Engineer: Which surface of the target does the binder cover?

Analyst: A mostly helical face, with an adjoining strand, on a plasmid stabilization protein from Bacteroidota. It mixes hydrophobic side chains with many acidic ones. All structures and binding outcomes here are computer predictions, with nothing measured in a laboratory.

Engineer: The target sequence is MTDNYRIIFHPLAEIEYLDSVSWYEDNRTGLGIQFIREIEKKLNIIETNPYLYPIKKQMFREAVIDVFPYVIVYKIYKRKKSITIYSVFHTSRNPALKYRR

The starting binder, a nanobody, is QVQLVESGGGLVQAGGSLRLSCAASGFTLSNYLVYWYRQAPGKEREWVAAIGFSGSLTEYADSVKGRFTISRDNAKNTVYLQMNSLKPEDTAVYYCYVRRGEKYWGQGTQVTVSA

The two are predicted to dock like this:
Amino acid sequence: MTDNYRIIFHPLAEIEYLDSVSWYEDNRTGLGIQFIREIEKKLNIIETNPYLYPIKKQMFREAVIDVFPYVIVYKIYKRKKSITIYSVFHTSRNPALKYRR
Amino acid sequence: QVQLVESGGGLVQAGGSLRLSCAASGFTLSNYLVYWYRQAPGKEREWVAAIGFSGSLTEYADSVKGRFTISRDNAKNTVYLQMNSLKPEDTAVYYCYVRRGEKYWGQGTQVTVSA
């Protein structure tokens, strides 16, 4: 790997992520911390191996979170050397919302 | 050169207040989520608060909710942590953190709360 890809959050993905953190922390002290840890772990993998996870639709890739019912939806922008996180998506939601941005 | 620098730590009595600052240089902070973490002696680094890039979305660990307020001033390229009603268990080194291609941590600022 010659250059690091920059991870950027789409505004709606930021909302989804921070709302989820709040929801878990409200349910149990420390659960929001665990959620952040798991998301950051997956972002580290994506950052170092952007092409590891499969394309599901229209060049969007999906990385499943092992411990929480969430998927990170992202897209690689090779020329910009960036990765945009399009959704931090709870798997019980309507899947049509996953790619609507 | 990309850098995060925390300041504002110190010694304070229980019930007191401190305001921490995290100033960024070498990049524009407004496009990034910013986190505050803390690490007490002998403990794992733990998350304290997060703020979205617009500043309207903030989240807190339960242990600090209602006492700490995270805010940002994008014109000054700085994020703040207002810490009120401080307790001895808030004693730690406080770090700001940004993911920007690489992971950037500040050097940390010591907060000590005496009984």
């Amino acid at each position: 790997m010659t250059d690091n890809y920059r991870i950027i959050f789409h505004p709606l993905a930021e909302i989804e992520y921070l709302d989820s953190v709040s929801w878990y922390e409200d349910n149990r002290t420390g659960l929001g911390i665990q959620f952040i840890r798991e998301i950051e772990k997956k972002l580290n993998i994506i950052e170092t191996n952007p092409y590891l996870y499969p394309i599901k639709k229209q060049m969007f890739r999906e990385a499943v979170i092992d411990v929480f019912p969430y998927v990170i939806v992202y897209k690689i922008y090779k020329r910009k050397k960036s990765i945009t996180i399009y959704s931090v998506f709870h798997t019980s939601r309507n899947p049509a919302l996953k790619y609507r941005r | 050169q990309v850098q995060l620098v925390e300041s504002g730590g110190g010694l304070v009595q229980a019930g007191g207040s401190l305001r921490l600052s995290c100033a960024a240089s070498g990049f524009t902070l407004s496009n990034y989520l910013v986190y505050w973490y803390r690490q007490a002696p002998g403990k794992e680094r733990e998350w304290v608060a997060a703020i979205g890039f617009s500043g309207s979305l903030t989240e807190y660990a339960d242990s600090v909710k209602g006492r700490f307020t995270i805010s940002r001033d994008n014109a000054k390229n700085t994020v703040y942590l207002q810490m009120n009603s401080l307790k001895p268990e808030d004693t730690a080194v406080y770090y700001c953190y940004v993911r920007r291609g690489e992971k950037y941590w500040g050097q940390g600022t010591q907060v000590t709360v005496s009984a």

Numbering is sequential along each chain, with no antibody scheme. The first step is G52Y in CDR2, where the glycine only grazes target Glu14 and Leu18. How does it fare?

Analyst: It ranks far lower, with no reliable binding pose. A tyrosine ring probably cannot fit so close to the helix. The starting design remains the parent, the best so far, on which each step builds.

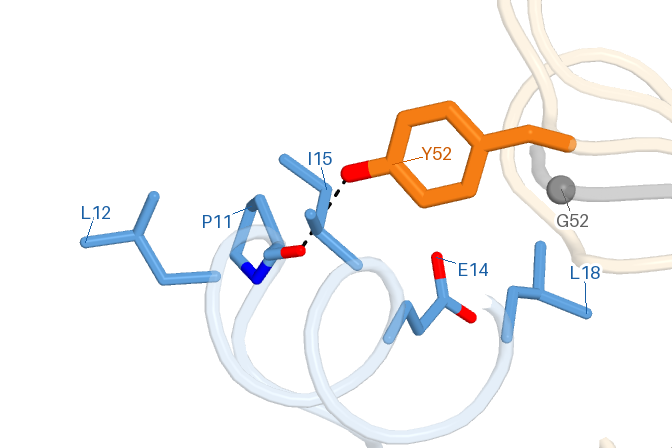
G52Y near target Glu14 and Leu18, with the old residue gray, the new orange and the target blue. Each close-up shows one of several predicted models, with close polar atoms joined by dashes; the description keeps to bonds found in a majority of the models.

Engineer: And G52V/L57R? Leu57, also in CDR2, rests on target Ile15 and Leu18.

Analyst: This pair ranks far higher and becomes the parent. Val52 packs against target Glu14 and Leu18. Arg57 keeps the leucine's contacts, adding a hydrogen bond to the Leu18 backbone and a salt bridge to Asp19. Filling a small gap and pairing with an acid could both help, but their effects cannot be separated.

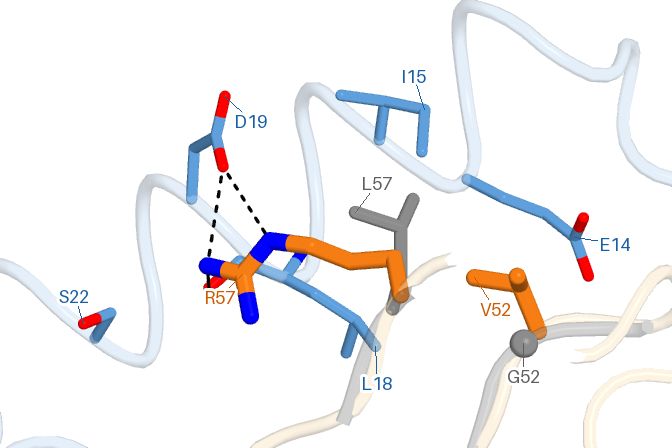
G52V/L57R with target Glu14, Ile15, Leu18 and Asp19.

Engineer: Next is Y35V/A50N/F53Y. In CDR1, Tyr35 hydrogen-bonds to target Tyr17 and Glu40. In CDR2, Ala50 touches target Leu18, and Phe53 covers Pro11 and Glu14.

Analyst: The variant ranks far lower and has no dependable pose. Valine cannot make the tyrosine's hydrogen bonds, and asparagine puts a polar group by a leucine, though any of the three substitutions could be responsible.

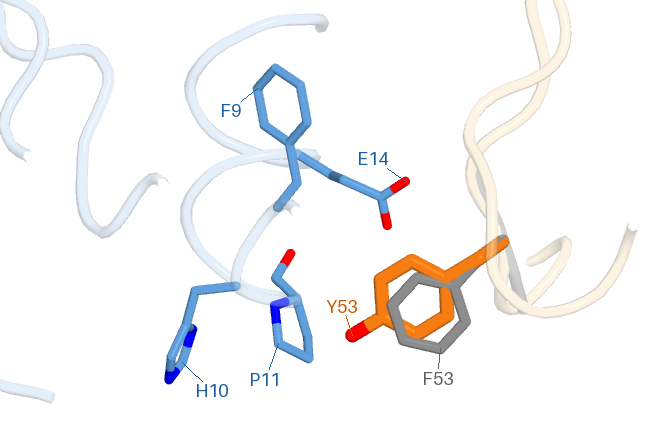
F53Y on the parent's pose, near target Pro11 and Glu14.

Engineer: What about V52Y/Y97N/R99K? Val52 sits on target Glu14 and Leu18. In CDR3, Tyr97 hydrogen-bonds to target Glu40, while Arg99 forms salt bridges with Glu40 and Glu47, hydrogen-bonds to Asn44 and lies against Ile7 and Leu43.

Analyst: Far lower, with the pose uncertain. Tyrosine at 52 is already costly alone, so this says little about the shorter asparagine or the lysine.

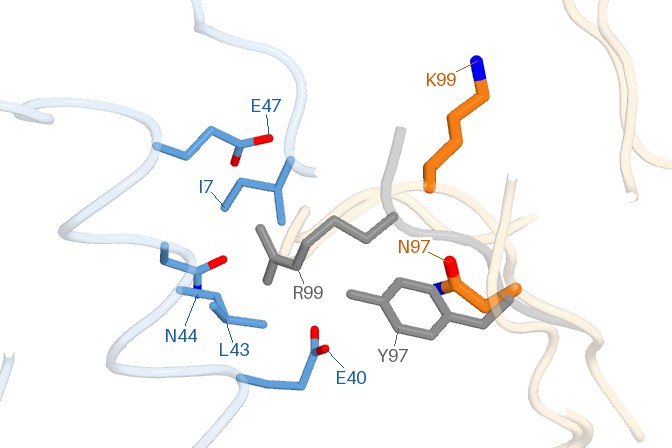
Y97N/R99K on the parent's pose, near target Glu40, Asn44 and Glu47.

Engineer: F53M/R99F changes the ring over target Pro11 and the arginine between Glu40 and Glu47. What happens?

Analyst: No convincing complex emerges, and it ranks far lower. Phenylalanine cannot pair with those acids, a plausible cause, although the flexible methionine may contribute.

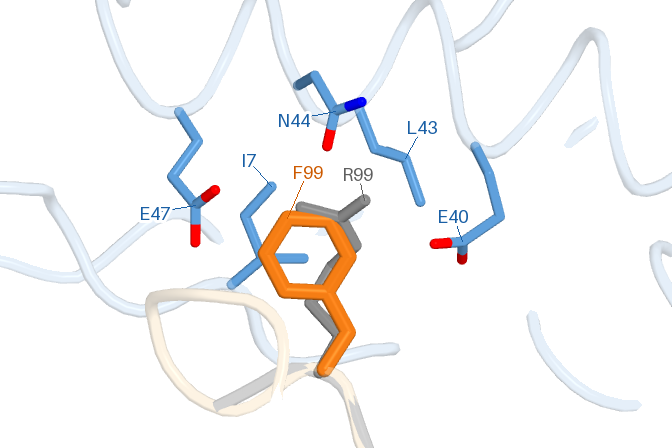
R99F on the parent's pose, near target Ile7, Glu40 and Glu47.

Engineer: Then R57K/E59R/E102D? Arg57 pairs with target Asp19, CDR2's Glu59 contacts target Leu18 and Ser22, and CDR3's Glu102 contacts target Thr2 and Glu47.

Analyst: Again the ranking is far lower, without a trustworthy pose. Two substitutions conserve charge, and the third turns positive near an acidic surface, so complementary charge alone seems insufficient. The cause is unresolved.

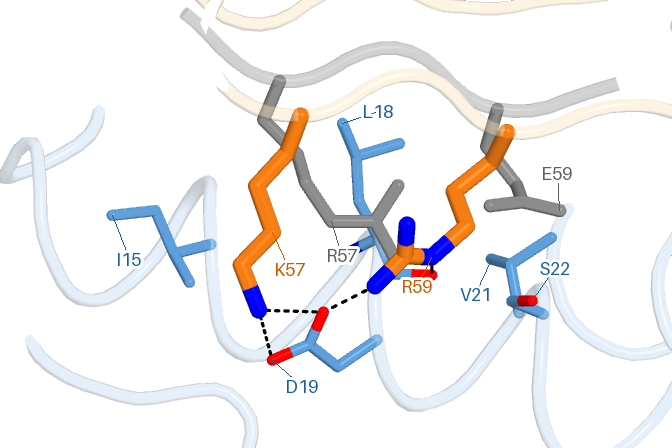
R57K/E59R with target Leu18, Asp19 and Ser22.

Engineer: Consider L33Y/Y97G/R100K. CDR1's Leu33 leans on target Tyr17, Tyr97 bonds to target Glu40, and CDR3's Arg100 lies near the like charge of target Arg6.

Analyst: It ranks far lower and docks differently. Tyr33 hydrogen-bonds to target Tyr17 and Glu40, Gly97 has no steady contact, and Lys100 brushes target Glu14. The new bonds apparently do not compensate for losing the original arrangement.

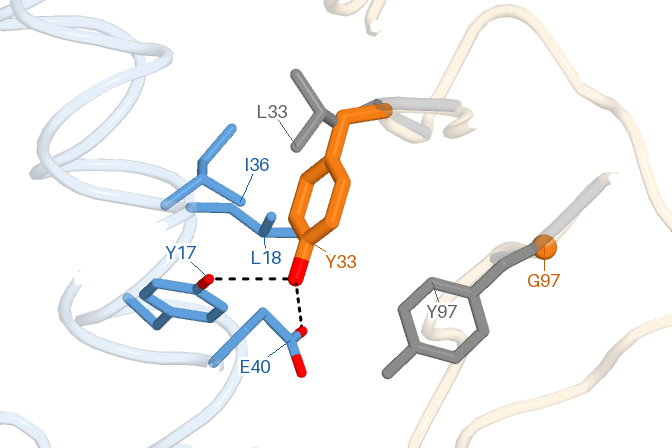
L33Y/Y97G with the parent laid onto the variant's pose, near target Tyr17 and Glu40.

Engineer: How about V52R/E102Y, replacing the valine against target Glu14 and Leu18 and the glutamate by Thr2 and Glu47?

Analyst: That ranks far lower, with no credible pose. Arginine might seem suited to target Glu14, but is probably too bulky here, like tyrosine. The effect of E102Y is not isolated.

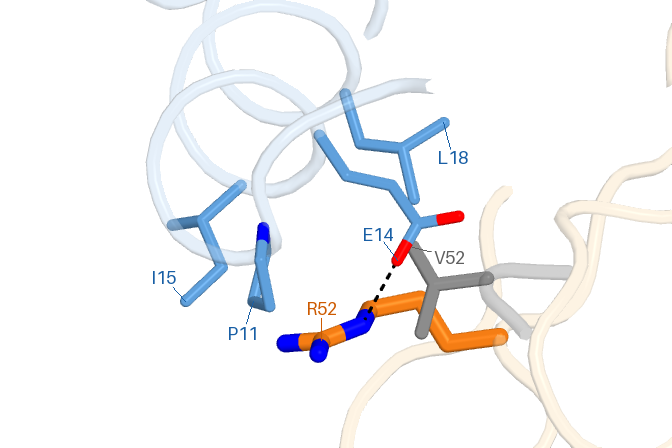
V52R with target Glu14 and Leu18.

Engineer: And F53D/T58L/R99P? Phe53 covers target Pro11 and Glu14, CDR2's Thr58 skims target Leu18, and Arg99 holds the two target glutamates.

Analyst: The set ranks far lower and finds no reliable placement. Aspartate would bring negative charge toward target Glu14, while proline removes the salt bridges and constrains the loop. Either could suffice.

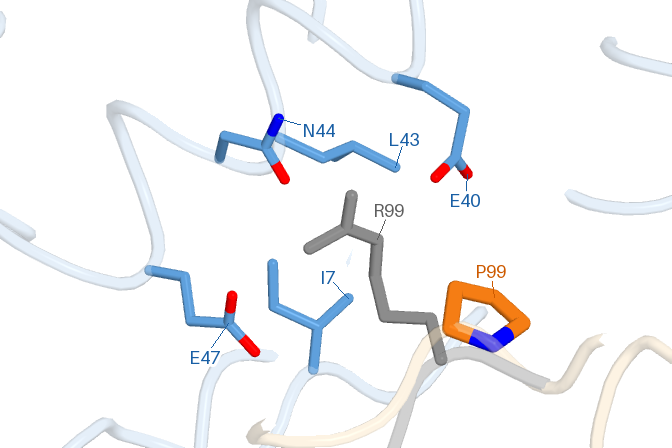
R99P on the parent's pose, near target Glu40, Asn44 and Glu47.

Engineer: Now V52P alone, at the contact with target Glu14 and Leu18?

Analyst: It ranks far lower, even though proline touches both. Binder Ala50 loses target Leu18, and Arg57 loses Ile15 and its bond to the Leu18 backbone. Binder Glu59 and Asp62 also approach target acids. Proline's rigid backbone likely distorts CDR2, so small size is not enough.

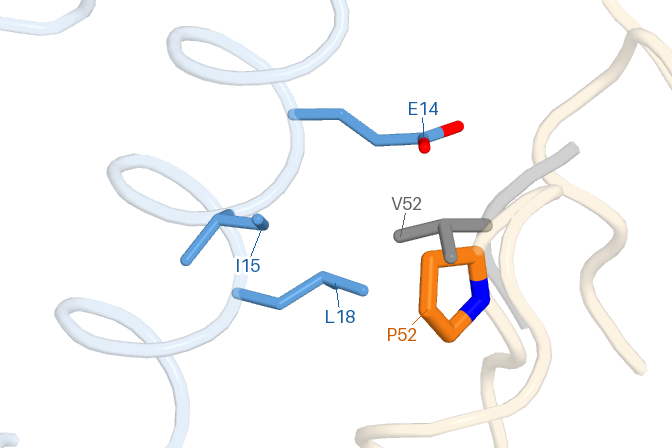
V52P with target Glu14, Ile15 and Leu18.

Engineer: What of S56T? This CDR2 serine hardly reaches target Ile15.

Analyst: The ranking is essentially unchanged, so the parent stays. Thr56 makes no lasting target contact, which suggests a peripheral position.

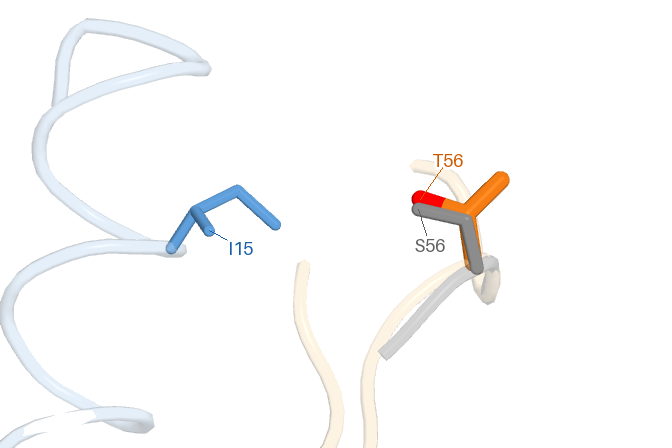
S56T with target Ile15.

Engineer: And R99I alone, in place of the arginine contacting target Ile7, Glu40, Leu43, Asn44 and Glu47?

Analyst: The design ranks far lower, and the pose becomes unreliable. This isolates position 99. Isoleucine could suit the hydrophobic neighbors, but lacks the reach, charge and hydrogen bonding that this site appears to need.

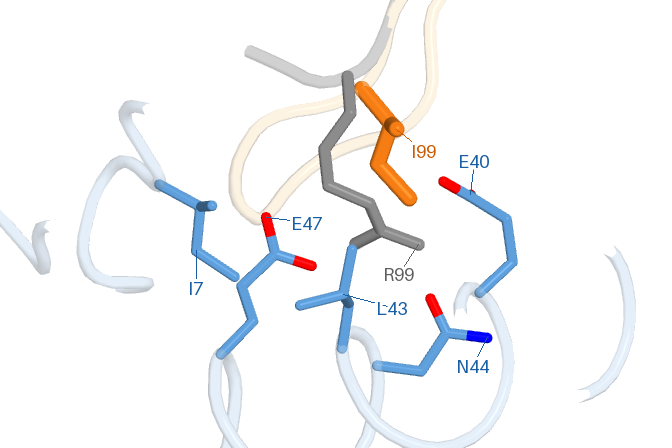
R99I on the parent's pose, near target Ile7, Glu40, Leu43 and Glu47.

Engineer: Next comes G101D in CDR3. The glycine lightly touches target Asn4 through Ile7, and Glu47.

Analyst: This one ranks higher and is the new parent. Asp101 packs on target Thr2 and Arg6, with a backbone hydrogen bond to Asn4. Binder Arg100 gains a backbone-to-backbone bond with target Ile7. Aspartate may settle the loop against the strand, and its charge suits target Arg6, though no salt bridge is predicted.

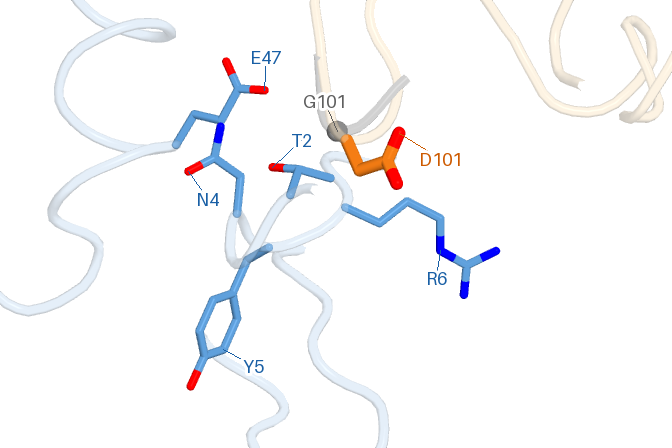
G101D with target Thr2, Asn4 and Arg6.

Engineer: What does L33F/R57L/Y97G do? Those residues contact target Tyr17, Asp19 and Glu40, respectively.

Analyst: It ranks lower, and the pose shifts. Phe33 spreads over target Phe9, Glu14, Tyr17 and Leu18, and Leu57 packs along the helix. However, the Asp19 salt bridge disappears, Gly97 leaves target Glu40, and binder Phe53 loses Pro11 and Glu14. Extra hydrophobic contact seemingly fails to repay those combined losses.

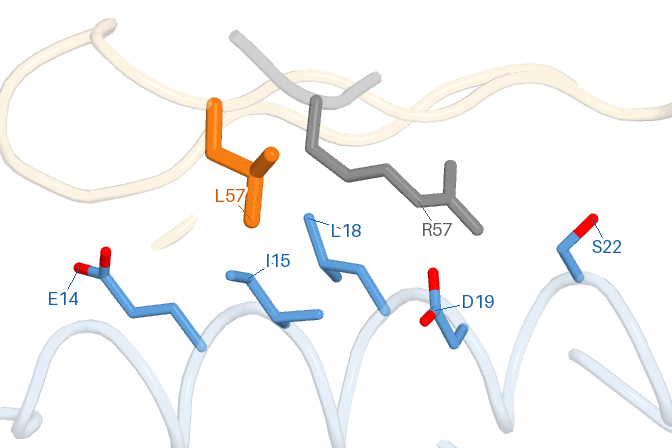
R57L with target Ile15, Leu18 and Asp19.

Engineer: And S56T/E59T/E102T? Ser56 grazes target Ile15, Glu59 contacts Leu18, Val21 and Ser22, and Glu102 contacts Thr2 and Glu47.

Analyst: Together they rank higher and are carried forward. Thr59 still packs on target Leu18 and Val21 and hydrogen-bonds to Ser22. Thr102 only skims target Glu47, and Thr56 has no steady partner. Since S56T alone is neutral, shedding two negative charges near an acidic face is a likely explanation, though neither removal is isolated.

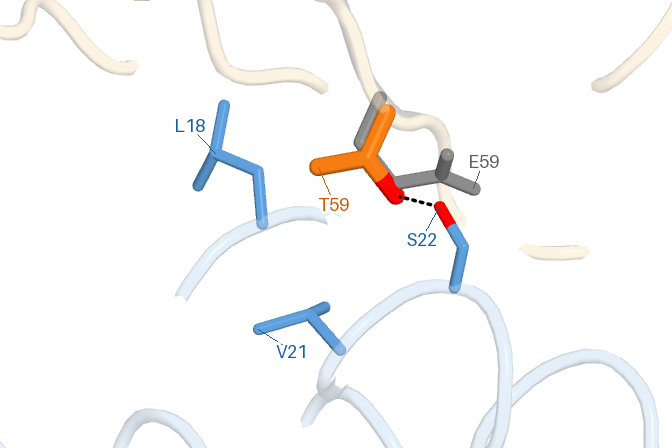
E59T with target Leu18, Val21 and Ser22.

Engineer: How does T58Y/D101I compare? Thr58 lightly touches target Leu18 and Ser22, and Asp101 rests on Asn4 and Arg6.

Analyst: It ranks lower. Tyr58 adds no real contact. Ile101 keeps only target Arg6, and binder Arg100 loses its backbone bond to target Ile7. That fits aspartate helping to position the loop, though T58Y may share responsibility.

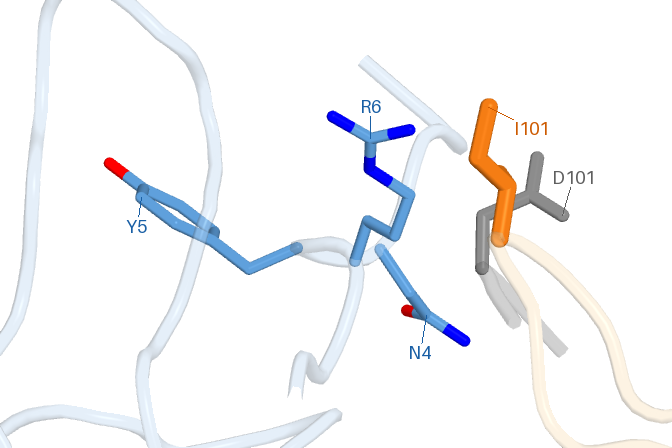
D101I with target Asn4, Tyr5 and Arg6.

Engineer: Which design is best overall?

Analyst: The one carrying G52V/S56T/L57R/E59T/G101D/E102T. It ranks far higher than the start, with a confidently predicted interface. Its sequence is QVQLVESGGGLVQAGGSLRLSCAASGFTLSNYLVYWYRQAPGKEREWVAAIVFSGTRTTYADSVKGRFTISRDNAKNTVYLQMNSLKPEDTAVYYCYVRRDTKYWGQGTQVTVSA

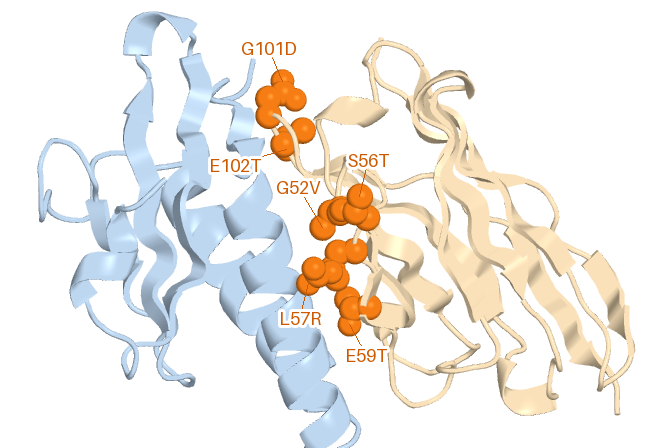
The final complex, target pale blue and binder pale orange, with side chains changed from the start as orange spheres.

Engineer: So what does this target want from a binder?

Analyst: The predictions favor Arg99 between target Glu40 and Glu47, and compact hydrophobic Val52 against target Glu14 and Leu18, together with Arg57 facing Asp19. They favor aspartate at 101 beside target Arg6 and, as a pair, neutral threonines at 59 and 102.

Binder Leu33, Tyr35, Phe53 and Tyr97 supply hydrophobic packing and hydrogen bonds along the helices, though none is varied alone. In the unchanged framework, Trp47 covers target Val21, Ile33 and Ile36, and Lys65 pairs with Asp26.

The predictions argue against bulky residues or proline at 52, hydrophobic replacements at 99, and trading the binder's polar contacts with the target's acids for more hydrophobic packing.